A methionine on the target sits where both helices of the starting binder can reach it, with greasy side chains nearby and charged ones farther out. It belongs to phosphoenolpyruvate--glycerone phosphotransferase from Selenomonadaceae, and its partner here is a 64-residue minibinder.

The target sequence: MVGLVIVTHSAALAHGIAETCRMMAKDARLAVAGGMEDGGFGTSYARIVAAIDAVYGADGVVLLVDAGSSILTVETIVEEMPERRLRMADCPVVEGSVVAAIAAVCGANLDDVVRRAEETRGAAKIGD

The starting binder: SAQMEFYKYSYSLAKRILIMFKRLLKDAEDSDDDSDDNKKDIKFDKDVIKHFKGVLKEFEELMS

Each round mutates the current lead, the best design so far. All structures and outcomes are computed, and none has been confirmed by experiment.

The thing to know about M20Q, in round 1, is that it greatly weakens the predicted interaction. Met20, on the binder's first helix, rests against the target's Thr120 and Ala123. With glutamine there, the binder has no reliable placement. Glutamine is about as long but polar, so the site probably prefers a greasy side chain.

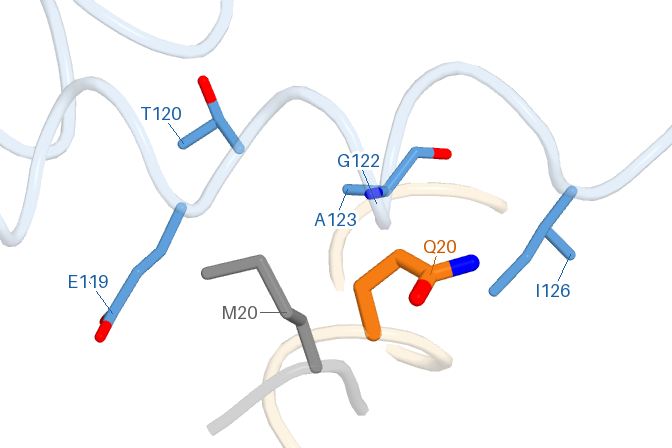
M20Q overlaid on the earlier pose, with the old side chain gray, the new one orange and target residues, including Thr120 and Ala123, blue. Dashes in these pictures mark polar contacts in a single prediction; only those that persist from model to model count as bonds in the text.

Should the binder carry R23P and F44V, as in round 2, its affinity is expected to fall. Its Arg23 only grazes target Ile126, while Phe44, on the second helix, lies against target Ala103 and Arg116. The variant's position is uncertain. Proline may disrupt the first helix and valine may leave a gap, but the effects can't be separated.

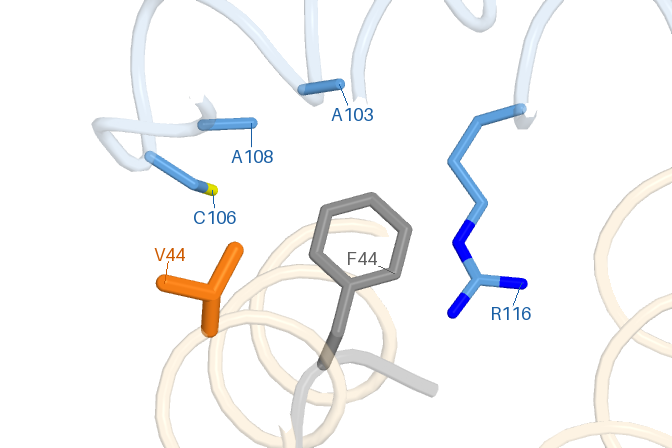
F44V beside target Ala103, Cys106, Ala108 and Arg116.

Scoring L13F with V48S in round 3 suggests much poorer predicted binding. The binder's Leu13 meets target Val94 and Glu95, and its Val48 brushes target Ile102. No convincing complex forms after the change. Crowding by the ring and the loss of a greasy side chain to serine are both plausible causes.

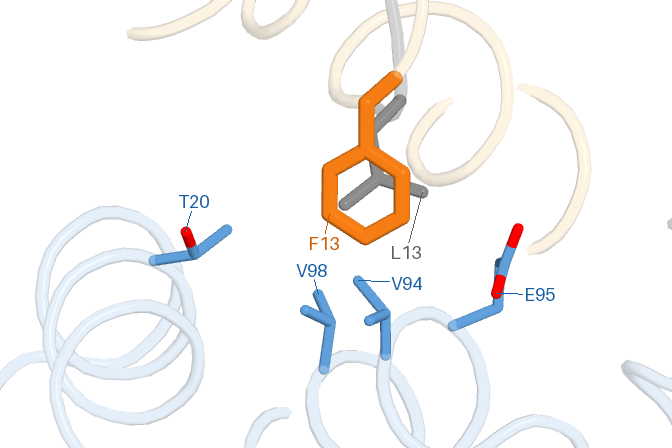
L13F among target Thr20, Val94, Glu95 and Val98.

When round 4 introduces K40S into the current lead, modelled binding holds about steady. Lys40, on the binder's second helix, forms a salt bridge with target Asp112, whereas serine makes no lasting contact. That bridge seems to be worth little, and the lead stays as it is.

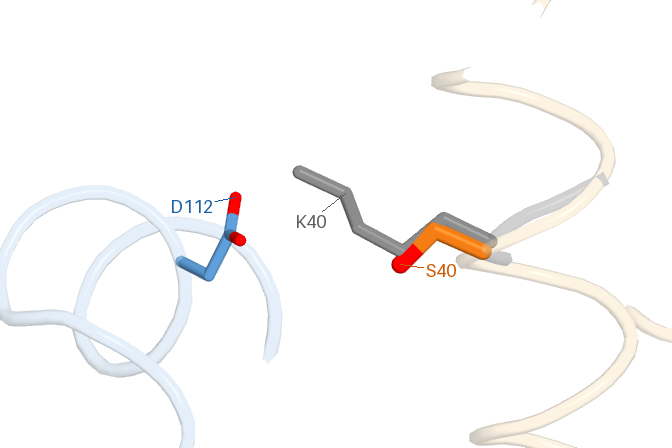
K40S near target Asp112.

Let's talk about H51L, in round 5. It hurts predicted binding. The binder's His51 leans on target Ile102 and hydrogen bonds to the backbone of target Met24, the methionine both helices reach. Leucine's side chain cannot make that bond, which may be why the variant finds no clear seat.

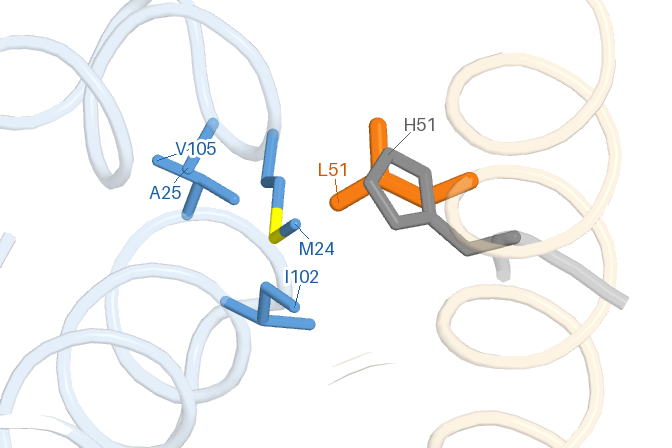
H51L with target Met24, Ala25, Ile102 and Val105.

The thing to know about round 6, L13F with L24V, is that it weakens the modelled interaction. The binder's Leu13 starts against target Val94 and Glu95, and its Leu24 against target Glu119. The new contacts are too uncertain to read. The drop is smaller than in round 3, hinting that alongside L13F, shortening Leu24 costs less than making Val48 polar.

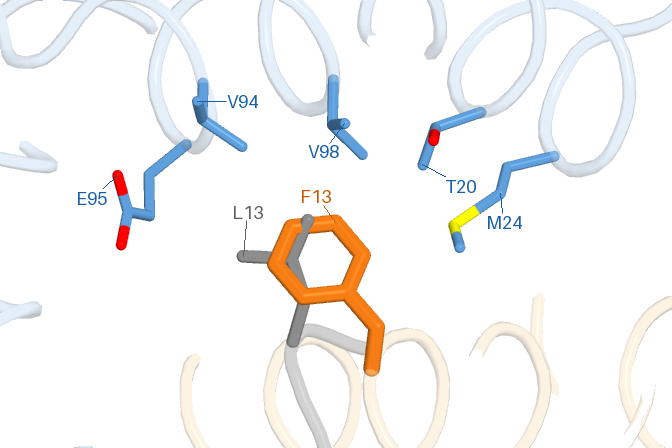
L13F with target Met24, Val94, Glu95 and Val98.

Should the binder carry L13K and M20N, in round 7, its predicted affinity will fall sharply. Greasy side chains that met target Val94, Glu95, Thr120 and Ala123 become charged or polar, and the binder no longer settles convincingly. Stripping water from those groups is probably costly, though neither mutation can be blamed alone.

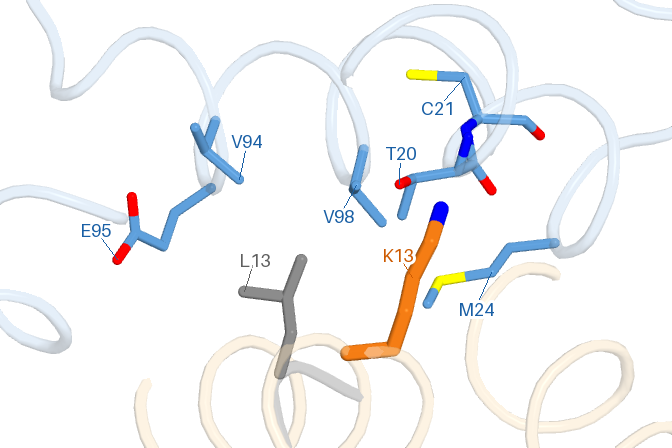
L13K overlaid on the earlier pose, near target Met24, Val94, Glu95 and Val98.

Scoring Y9Q in round 8 suggests far poorer predicted binding. Tyr9, on the binder's first helix, only skims target Val94, yet glutamine leaves the whole arrangement in doubt. So faint a contact doesn't explain so large a loss. The starting design is still the current lead.

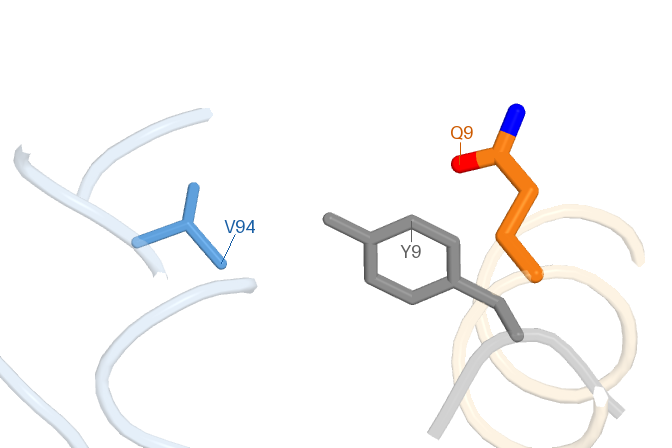
Y9Q overlaid on the earlier pose, near target Val94.

When Y9I and I19K enter the current lead in round 9, predicted binding improves. Neither new side chain holds a steady contact with the target, and the old Ile19 had none. Elsewhere, binder Phe44 gains target Ala108, while binder Leu13 and Met20 slip off target Val94 and Ala123, respectively. These shifts offer no clear explanation, and both mutations carry forward.

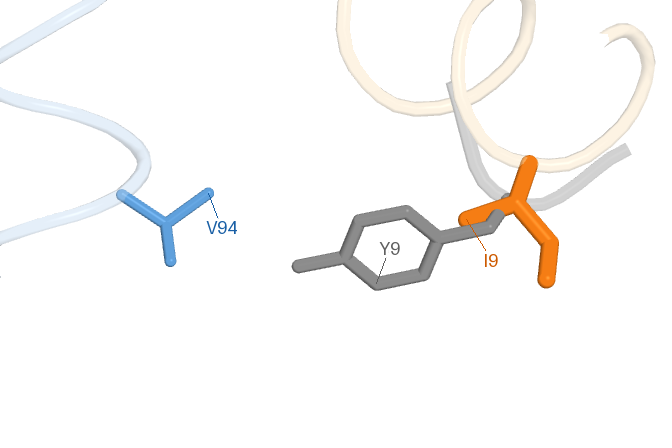
Y9I near target Val94.

Let's talk about D47K, in round 10. It helps modelled binding. Asp47, on the binder's second helix, has no stable partner on the target, but lysine lies along target Cys106 and hydrogen bonds to its backbone. The gain likely comes from longer reach and an amine that can donate a hydrogen bond. D47K joins the lead.

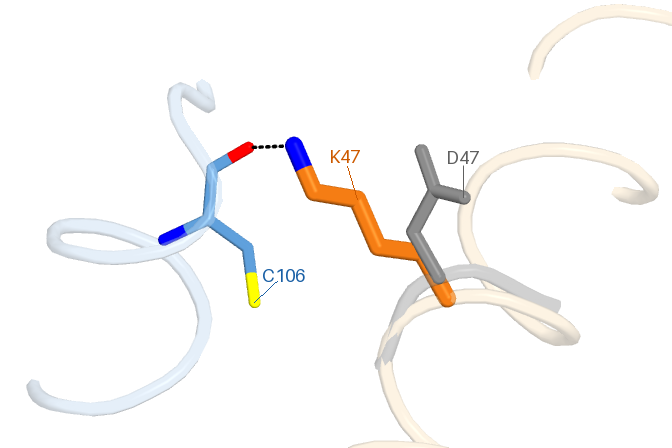
D47K beside target Cys106.

The thing to know about L13Y, in round 11, is that it severely weakens the predicted interaction. In the current lead, Leu13 touches target Met24, while tyrosine sits against target Val94 and Glu95 instead. Taken with the losses in both L13F pairings, this suggests an aromatic ring fits poorly here. Leucine stays.

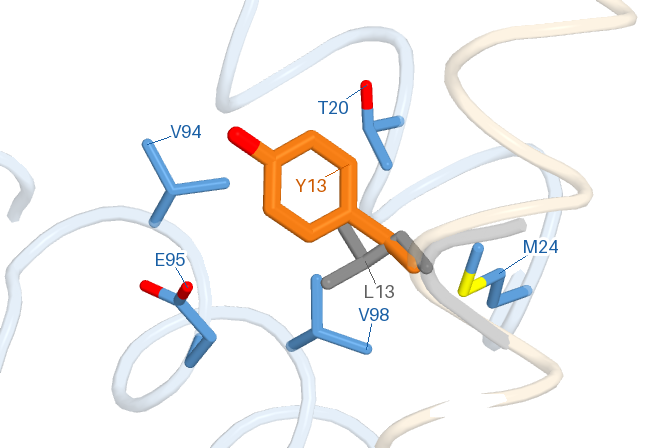
L13Y among target Met24, Val94, Glu95 and Val98.

Should the binder carry F6L and D41N, as in round 12, its computed affinity will fall. Its Phe6 spans target Glu19, Thr20 and Met23, and leucine loses Thr20. Its Asp41 forms salt bridges with target Arg115 and Arg116, where neutral asparagine keeps only a hydrogen bond to Arg115. Binder Phe44 also leaves target Arg116, and binder Val48 moves from target Ile102 to Cys106. Lost surface, lost charge or both could be responsible, and neither mutation is kept.

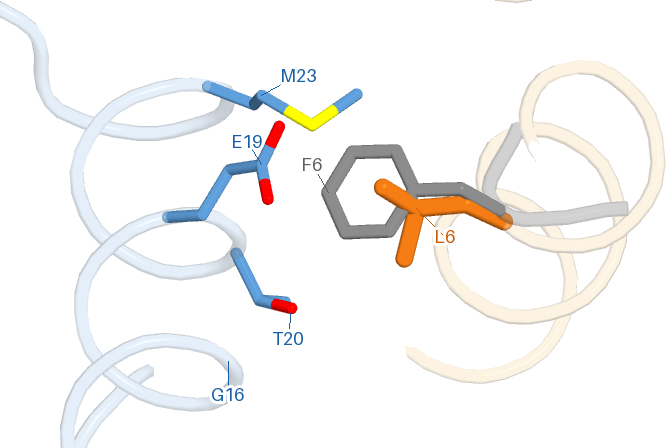
F6L beside target Glu19, Thr20 and Met23.

Scoring M20Y with L24H in round 13 points to poorer predicted binding. At binder position 20, tyrosine trades methionine's contacts with target Thr120 and Ala123 for Glu119. At position 24, where leucine rested on that glutamate, histidine only brushes it and target Arg116. Binder Lys19 picks up contact with target Asp128, including a backbone hydrogen bond, but the lead doesn't change. One or both rings may be the wrong shape for this stretch.

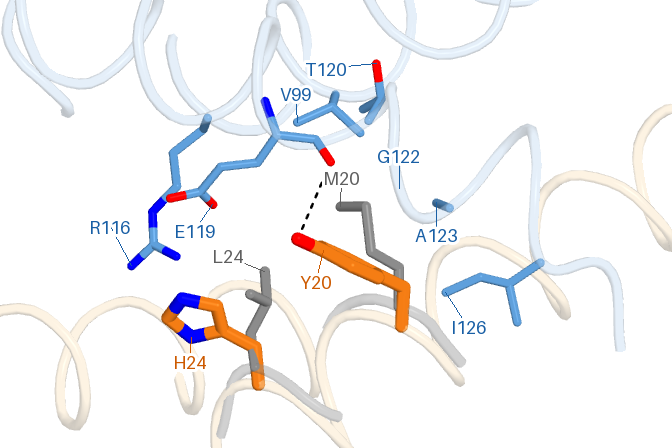
M20Y and L24H with target Arg116, Glu119, Thr120 and Ala123.

When R16H goes into the current lead in round 14, predicted binding holds roughly steady. The binder's Arg16 forms salt bridges with target Glu95 and Asp128, while histidine nestles against target Ala123 and Lys125. The new packing may offset the lost bridges, or the bridges may matter little. Arginine remains.

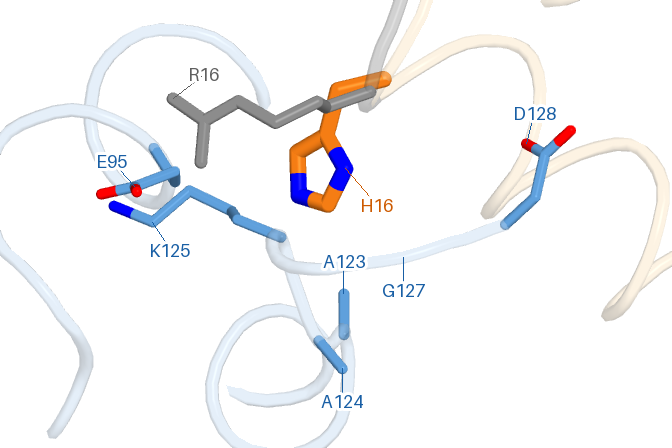
R16H with target Glu95, Ala123, Lys125 and Asp128.

Let's talk about I9Y and F59L, in round 15. Together they help predicted binding a great deal. Where the binder's Ile9 had no steady contact, the restored tyrosine touches target Thr20 and hydrogen bonds to it. Near the end of the second helix, Phe59 covered target Met23 and Met24, and leucine keeps only Met23. Binder Arg16 also gains a hydrogen bond to the backbone of target Ala124.

Tyr9 lacked its hydrogen bond in the starting design, so perhaps the smaller leucine lets the binder settle differently. Neither mutation is tested alone, and both carry forward.

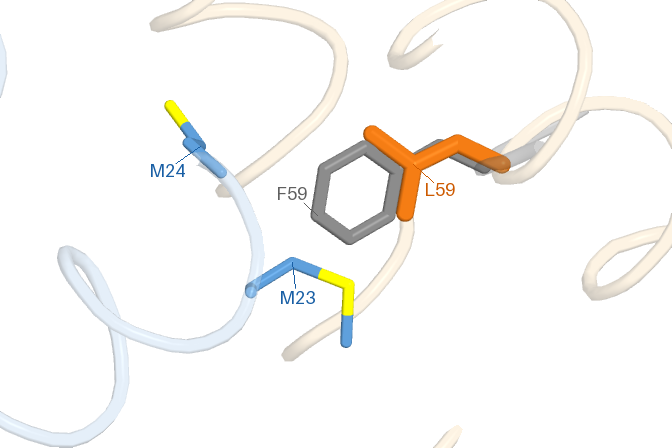
F59L beside target Met23 and Met24.

The thing to know about D36K, in round 16, is that it leaves the modelled interaction essentially alone. Neither aspartate nor lysine at this spot on the binder's second helix keeps in touch with the target, which likely explains why reversing the charge does so little. The mutation isn't kept.

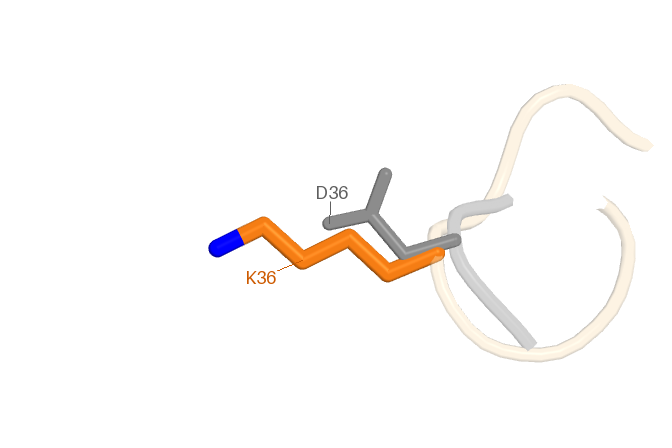
D36K, with no target residue close enough to draw.

Should the binder carry F52L, in round 17, its affinity is predicted to rise. Both the old and new side chains, on the second helix, rest against target Ile102. The differences appear elsewhere: binder Met20 reaches target Val99, and binder Val48 and His51 reach target Cys106. Trimming the ring plausibly lets the surfaces close up. F52L is kept.

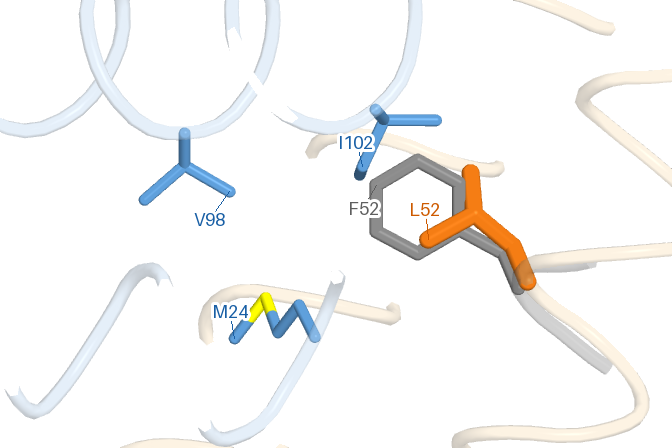
F52L among target Met24, Val98 and Ile102.

That variant is the best of the series, with a confidently modelled interface and far better predicted binding than the start. It differs by I19K, D47K, F52L and F59L, and its Lys19 now forms a salt bridge with target Asp128.

The final binder: SAQMEFYKYSYSLAKRILKMFKRLLKDAEDSDDDSDDNKKDIKFDKKVIKHLKGVLKELEELMS

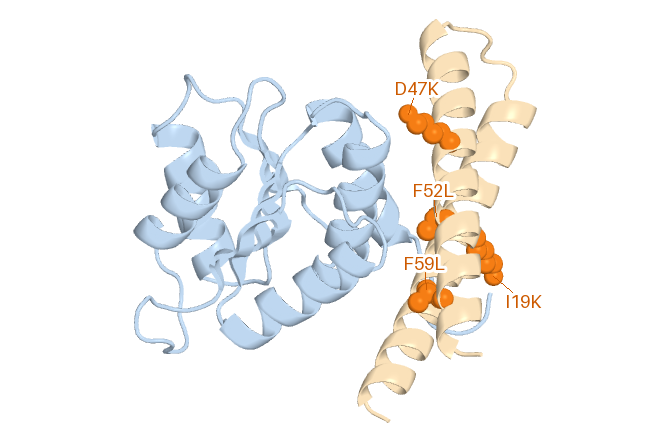
The whole final complex, with the target pale blue, the binder pale orange and side chains that differ from the start as orange spheres.

For this target, the predictions favor a greasy face of well-chosen size. On the binder's first helix, that means Leu13 against target Met24 and Met20 against target Val99 and Thr120. On the second, leucine beats phenylalanine at position 52, beside target Ile102, and does well at 59, beside target Met23, when paired with Tyr9. The binder's Phe6, Leu24, Phe44 and Val48 also look worth keeping, though each was changed only alongside another mutation.

Around that face, the predictions favor polar groups with a definite partner: binder Tyr9 with target Thr20, binder Lys47 and His51 with the backbones of target Cys106 and Met24, and, less certainly, binder Asp41 with target Arg115 and Arg116. Binder positions 16, 36 and 40 tolerate the changes tried. The predictions argue against glutamine at 9 or 20, leucine at 51 and tyrosine at 13, and more tentatively against other rings or a charge at 13, rings at 20 and 24, and proline within the first helix.